The starting design is a small helical binder of 94 residues, set against a DUF305 domain-containing protein from Actinomycetota. At the outset it has no reliably predicted position on the target. All structures and binding effects here are computed estimates, not measurements.

Target sequence: MFAQSMIPHHQQAIDMSNMAVKNSSSPEVKKLAKGIIAAQGKEIAQLKYWLTASKSSMTMGHDMGMGGMLTKNELAALKKLKGGKIDTAFLQAMIAHHEGALEMVAMLNGSKNSEAKKIATDILKGQSAEINLMKKLLAKNK

Starting binder sequence: SGESEEERRRRILDKAFAIAGVADVMKQYGLDYEEAIYELELSDDELYAVVDVLVGMGVPPAVPLLEIFRDLLRFFPGLAEAVRLAEDFIRRHQ

This is the structural model for those sequences.
Amino acid sequence: MFAQSMIPHHQQAIDMSNMAVKNSSSPEVKKLAKGIIAAQGKEIAQLKYWLTASKSSMTMGHDMGMGGMLTKNELAALKKLKGGKIDTAFLQAMIAHHEGALEMVAMLNGSKNSEAKKIATDILKGQSAEINLMKKLLAKNK
Amino acid sequence: SGESEEERRRRILDKAFAIAGVADVMKQYGLDYEEAIYELELSDDELYAVVDVLVGMGVPPAVPLLEIFRDLLRFFPGLAEAVRLAEDFIRRHQ
């Protein structure tokens, strides 16, 4: 359940970050976005491997909460922005998106699976650090 | 430097996932792979160790690993030997 929800959540973060890499004029925002792509891609590979190796049920009983996800319209609107406008919109949207991932990680609090706990801990640490950096860049753009 | 074998295996596995993830993203978006690799801080020895881990990670998903290695060869010509090893592994286990 966790991996089935987190994988599409991470994929949207990659999609948003690709828009920033292409349309931002800020070297710092582009570097951050490339870093998010690399970290999210690694975590997707880990989650996919864990699903295959566990051979557990992959069927979701219900949504686990997809907090911070952009709708199709919001994503299309982000894609159209360039320069400083995409910088601000991307940073604001990605902070909320990452906070949604932290909420999903919190749902594993009672998990007995040691691999799920490790993946969740790595996500918590990495995405918290990225939130802090994004807030710093957002403040700098004022 | 005092790293246990289990700790080394986990570290190499983490790098293997990082390589696989970057390769998948590059297939999707054509992103600059060299910059992403620099952020992984891979040494040549670590790159070979990553290949060994990916080959040995899992019976039986060796075919997806081979496809990942072939895609990476466009960016790391030095992986040609690792691709041959992965191909031999798949052949022996079919």

## Candidate 1: A18D and Y29D

Two residues in the binder's first helix, A18 and Y29, become aspartate. Neither has an assignable contact beforehand. The predicted effect on binding is negative. The binder still finds no settled position, so contacts cannot explain the decline, although aspartate generally makes helices less stable.

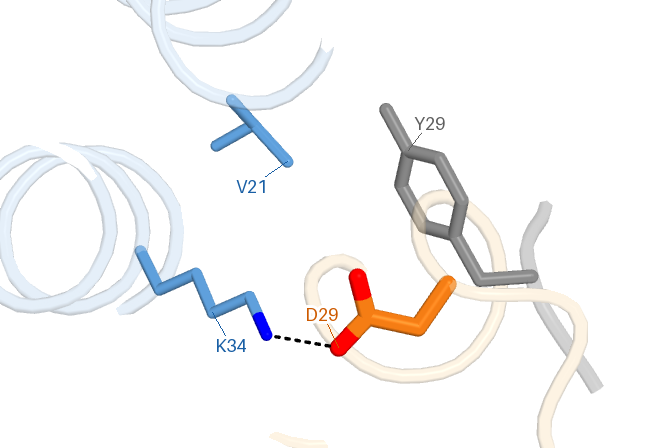
Y29D near target V21 and K34, with the old binder overlaid on the new pose and the old side chain in gray, the new in orange and target residues in blue. Here and below, any dashes link polar atoms that lie close in one sampled model; the text follows the consensus of the predictions, so the two can differ.

## Candidate 2: V59E

Binder V59, a loop residue with no known partner, becomes glutamate. Predicted binding improves over the starting design. The binder now takes a definite position, with E59 hydrogen bonding to target Y49. A carboxylate can accept a bond from the tyrosine hydroxyl, as valine cannot, which may anchor the loop. V59E is carried forward.

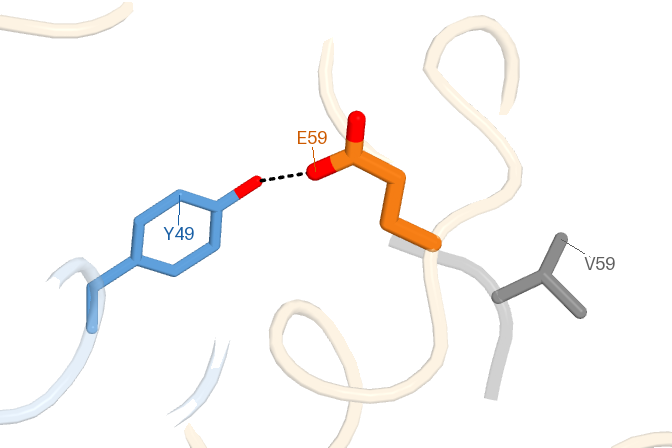
V59E with target Y49.

## Candidate 3: A20L and P61T

Binder A20, in helix 1, grazes target A45, while P61, in helix 4, rests against target Y49, T52 and A53. The expectation is that A20L and P61T together weaken binding greatly. The binder loses its defined placement. Leucine may crowd A45, or threonine may disturb the start of helix 4, but their effects cannot be separated.

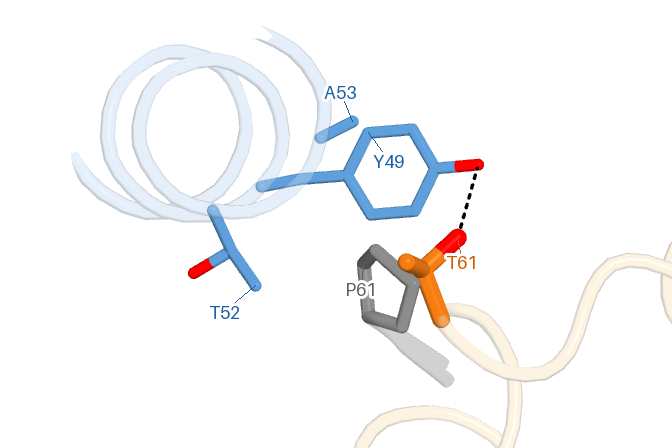
P61T with target Y49, T52 and A53.

## Candidate 4: L13Y

L13, in binder helix 1, lies against target W50. When L13Y is applied, predicted contact with the target weakens sharply. No dependable pose remains. The larger, more rigid tyrosine probably fits poorly in the space that leucine occupies.

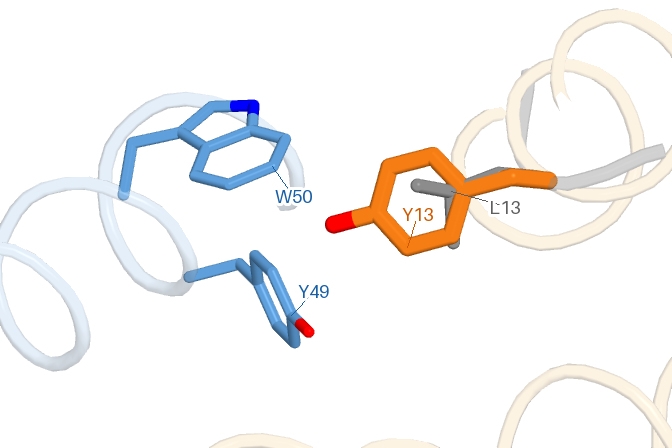
L13Y with target Y49 and W50, the variant overlaid on the earlier pose.

## Candidate 5: L31V, E59K and L65E

Binder loop residue L31 brushes target N18, E59 hydrogen bonds to target Y49, and L65 in helix 4 leans on the same tyrosine. The computed effect of L31V, E59K and L65E is strongly negative. The binder's position becomes uncertain. Reversing the charge at 59 and putting a charge in place of L65 are both plausible causes.

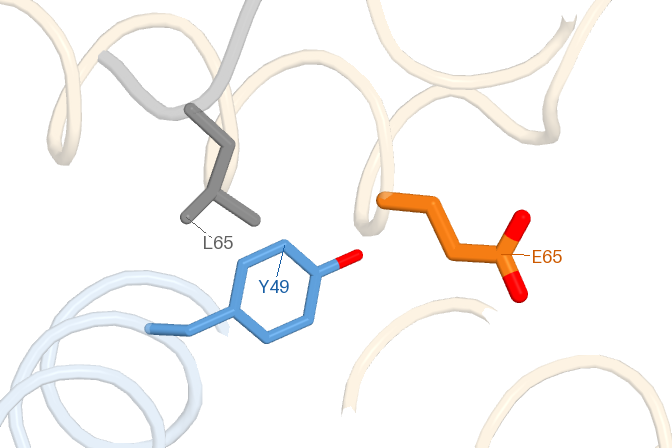
L65E with target Y49, the variant overlaid on the earlier pose.

## Candidate 6: E59L

Here binder E59, the hydrogen-bond partner of target Y49, becomes leucine. Modelled binding deteriorates against the best design so far, and the pose is again unresolved. Like the original valine, leucine has no polar group, which suggests that this position needs more than hydrophobic bulk.

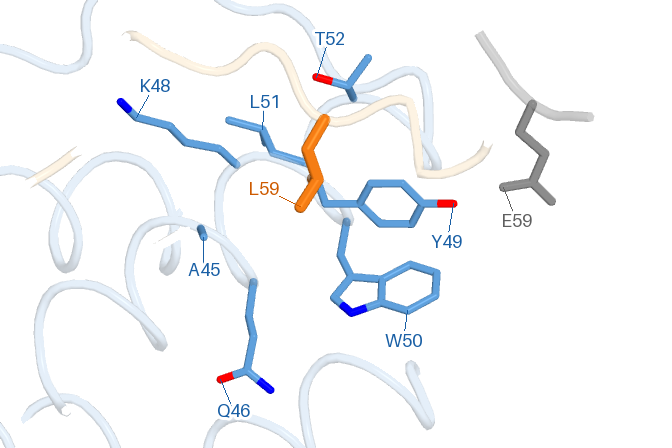
E59L amid target residues including K48, Y49 and T52, the variant overlaid on the earlier pose.

## Candidate 7: Q28N

Q28, in binder helix 1, hydrogen bonds to target Q11. The prediction is that Q28N leaves binding about the same. The shorter amide keeps no steady contact, while binder Y29 settles against target I14. Either the bond matters little or the new contact offsets its loss. Q28 is retained.

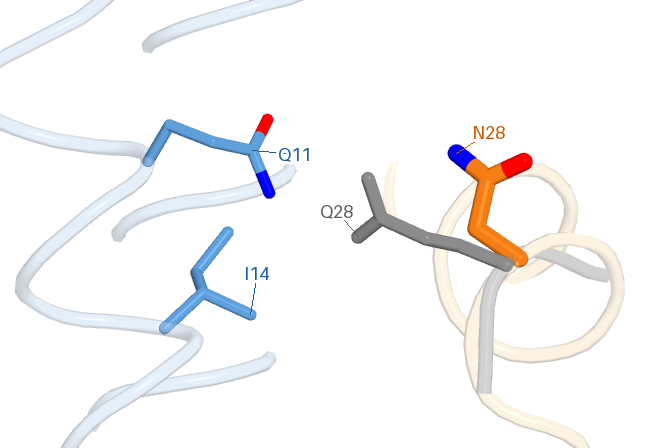
Q28N with target Q11 and I14.

## Candidate 8: L31E and P61E

Binder L31 lightly touches target N18, and P61 sits against target Y49, T52 and A53. With L31E and P61E applied, binding is expected to strengthen. E31 has no lasting partner, E61 keeps proline's neighbors, and binder Y33 now meets target V21. Glutamate's methylene groups may stand in for the proline ring, though neither change can be credited alone. Both are carried forward.

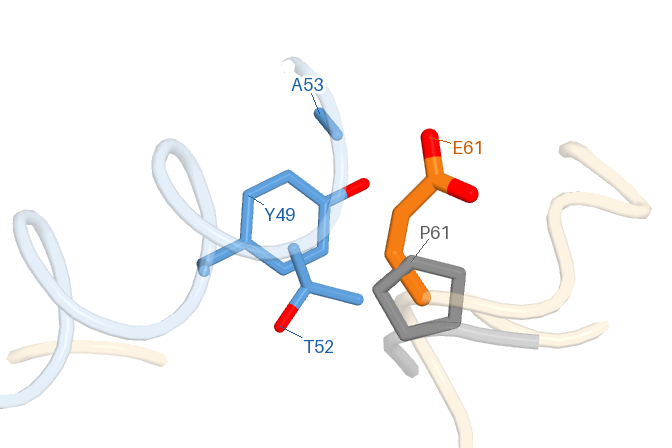
P61E with target Y49, T52 and A53.

## Candidate 9: L65E

L65E is now made alone, replacing the binder leucine that lies against target Y49. Its predicted effect on binding is strongly negative. The binder no longer docks reliably, probably because a carboxylate is costly to bury beside the aromatic ring. This change could have been enough to account for candidate 5.

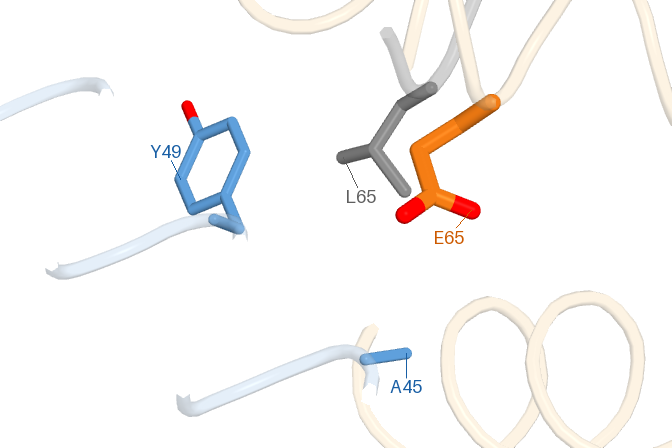
L65E with target A45 and Y49.

## Candidate 10: A62S

A62, in binder helix 4, just reaches target Y49. With A62S, modelled binding holds steady against the best design so far. Serine makes the same glancing contact, and its hydroxyl appears to add nothing. The change is not kept.

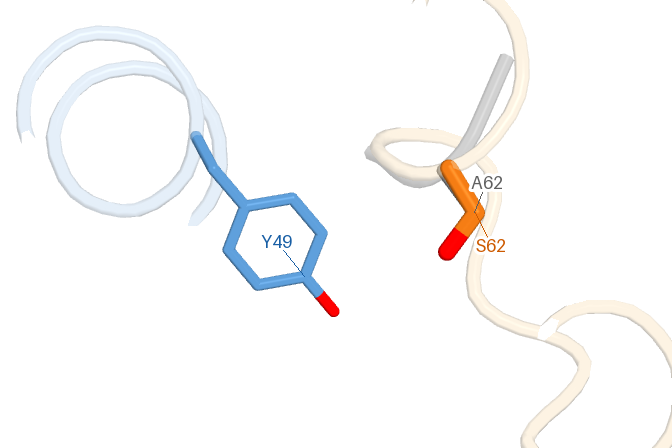
A62S with target Y49.

## Candidate 11: E87D

E87, in binder helix 5, has no regular contact with the target. E87D is predicted to leave binding essentially unchanged. Aspartate keeps the charge and likewise finds no partner. Elsewhere, binder L13 parts from target W50, hinting that this contact is dispensable and that L13Y suffered from tyrosine's poor fit. E87 stays.

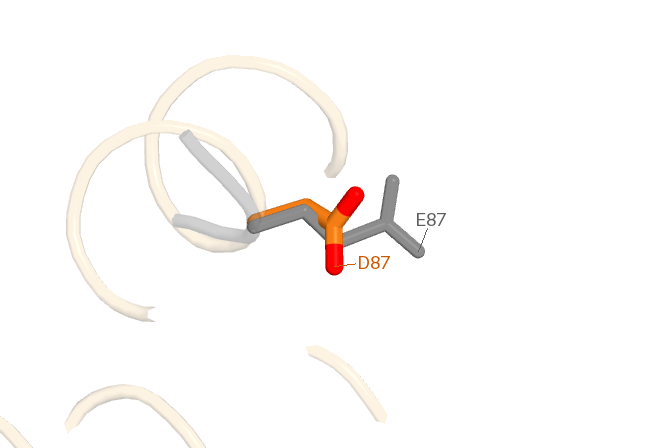
E87D, with no target residue close enough to draw.

## Candidate 12: A23L, L73A and F75R

Binder A23 is in helix 1, L73 and F75 are in helix 4, and none steadily touches the target. When A23L, L73A and F75R are applied, predicted binding strengthens.

The new side chains make no steady target contacts either, yet the interface shifts. Binder F17 and M57 gain contact with target W50, E59 trades its hydrogen bond for packing against target Y49, and E61 leaves target T52. The changes may act indirectly, by adjusting how the binder's helices fit together. All three are carried forward.

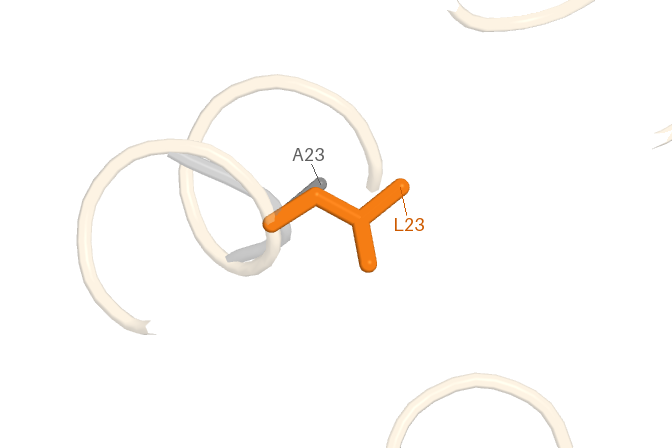
A23L, with no target residue close enough to draw.

## Candidate 13: A62S

A62S returns in this altered background, where binder A62 still skims target Y49. The computed effect on binding is positive. S62 has no persistent target contact, so the contacts do not explain the gain. Comparison with candidate 10 suggests that a change's value can depend on the surrounding sequence. A62S is carried forward.

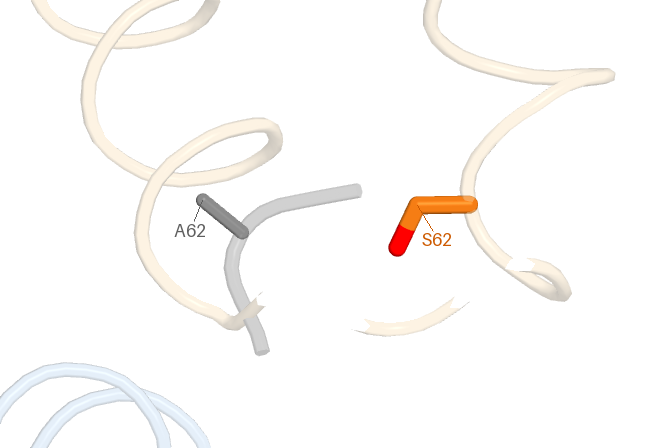
A62S, with the old binder overlaid on the new pose and no target residue close enough to draw.

## Candidate 14: G56P

G56, in binder helix 3, forms a backbone hydrogen bond to target T52. With G56P, predicted binding falls far below that of the best design so far. The bond disappears, although binder M57 gains contact with target Y49. Proline lacks an amide hydrogen and cannot adopt many of glycine's conformations, so it likely spoils this close backbone approach.

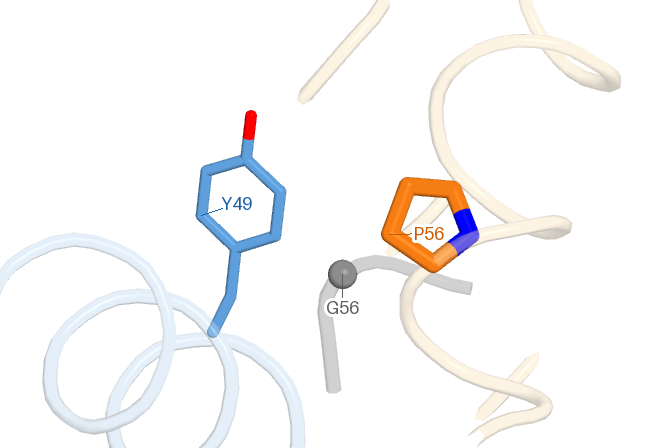
G56P with target Y49.

## Candidate 15: R10E, Q28R and D52S

Binder R10, in helix 1, sits near the like charge of target K118. Q28 hydrogen bonds to target Q11, and D52, in helix 3, to target Y49. The expectation is that R10E, Q28R and D52S weaken binding substantially.

Salt bridges nonetheless form from binder E10 to target K118, R28 to target D15, and D24 to target K48. R28 still touches Q11, but S52 only grazes Y49. Exposed salt bridges may be poor compensation for the lost hydrogen bonds, though no single change is isolated.

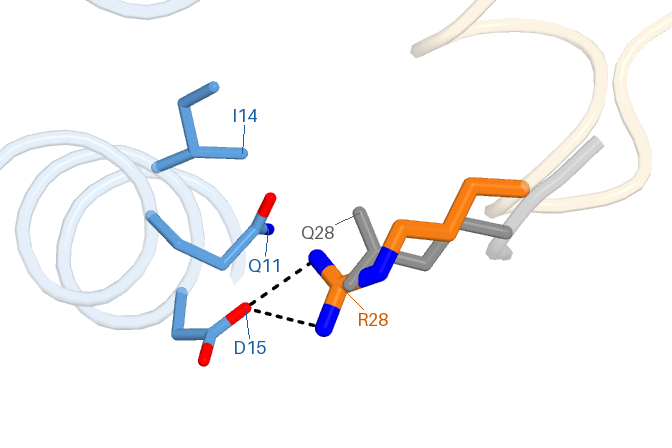
Q28R with target Q11, I14 and D15.

## Candidate 16: F17L and D52E

F17, in binder helix 1, lies across target A45, Q46 and Y49, while D52 hydrogen bonds to that tyrosine. When F17L and D52E are applied, modelled contact with the target weakens greatly. L17 keeps the same neighbors with a smaller surface, and the longer E52 loses the bond. Candidate 15 also loses it, which points toward D52, although the missing aromatic ring may matter too.

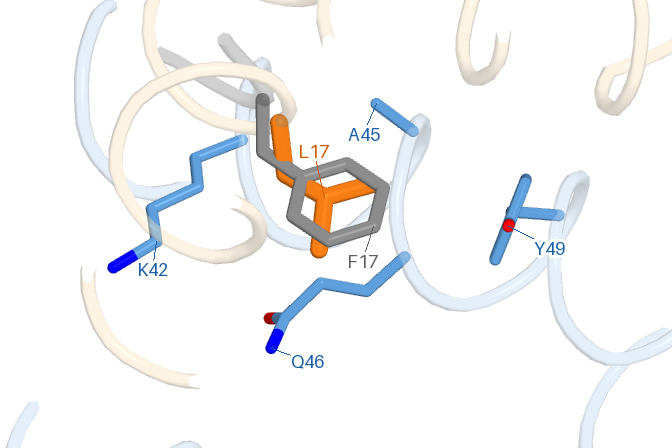
F17L with target K42, A45, Q46 and Y49.

## Candidate 17: E59R

In the best design so far, binder E59 lies alongside target K48 and forms a salt bridge with it. The predicted effect of E59R on binding is strongly negative. The binder loses its settled position, probably because arginine turns attraction to the lysine into repulsion. Of the residues tried here, only glutamate supports a defined pose.

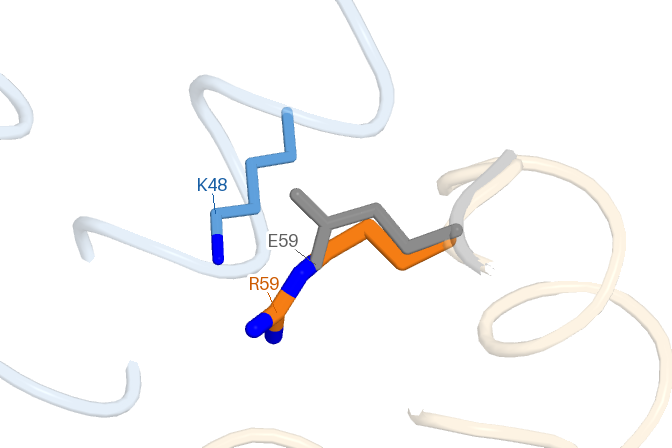
E59R with target K48, the variant overlaid on the earlier pose.

## What this target wants

The best design overall is candidate 13, which carries A23L, L31E, V59E, P61E, A62S, L73A and F75R. Its predicted binding is far better than that of the starting design, and its interface is modelled with confidence.

Final binder sequence: SGESEEERRRRILDKAFAIAGVLDVMKQYGEDYEEAIYELELSDDELYAVVDVLVGMGEPESVPLLEIFRDLARRFPGLAEAVRLAEDFIRRHQ

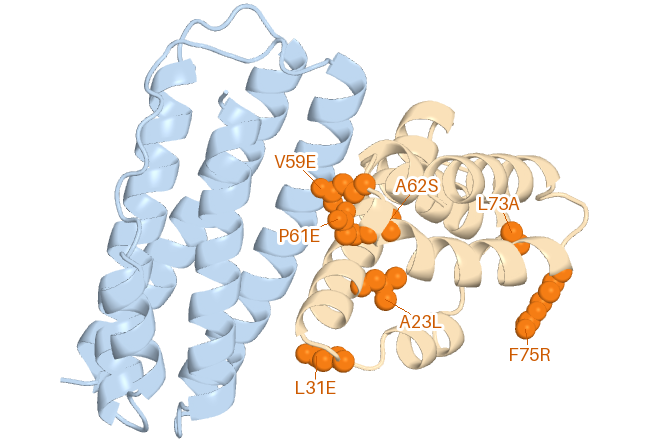
The final complex, with the target in pale blue, the binder in pale orange and side chains that differ from the start as orange spheres.

The predictions favor a binder that grips the helical stretch from target K42 to T52. They support glutamate at binder position 59 to pair with target K48, and glycine at 56 for a backbone bond to target T52. Less directly, they support aspartate at 52 and phenylalanine at 17, both meeting target Y49. Binder M57 adds packing against target A45 and K48 and its own backbone bond to T52, though it is never varied.

Helix 1 extends the modelled interface. Binder D14 and A18 meet target K42, V25 covers target I14 and I37, and Y29 bonds to target D15 and rests on N18. The bond from binder Q28 to target Q11 appears less essential.

The predictions argue against hydrophobic or positive side chains at binder position 59, proline at 56, tyrosine at 13 and glutamate in place of L65. They also caution against gaining salt bridges at the expense of the hydrogen bond between binder D52 and target Y49.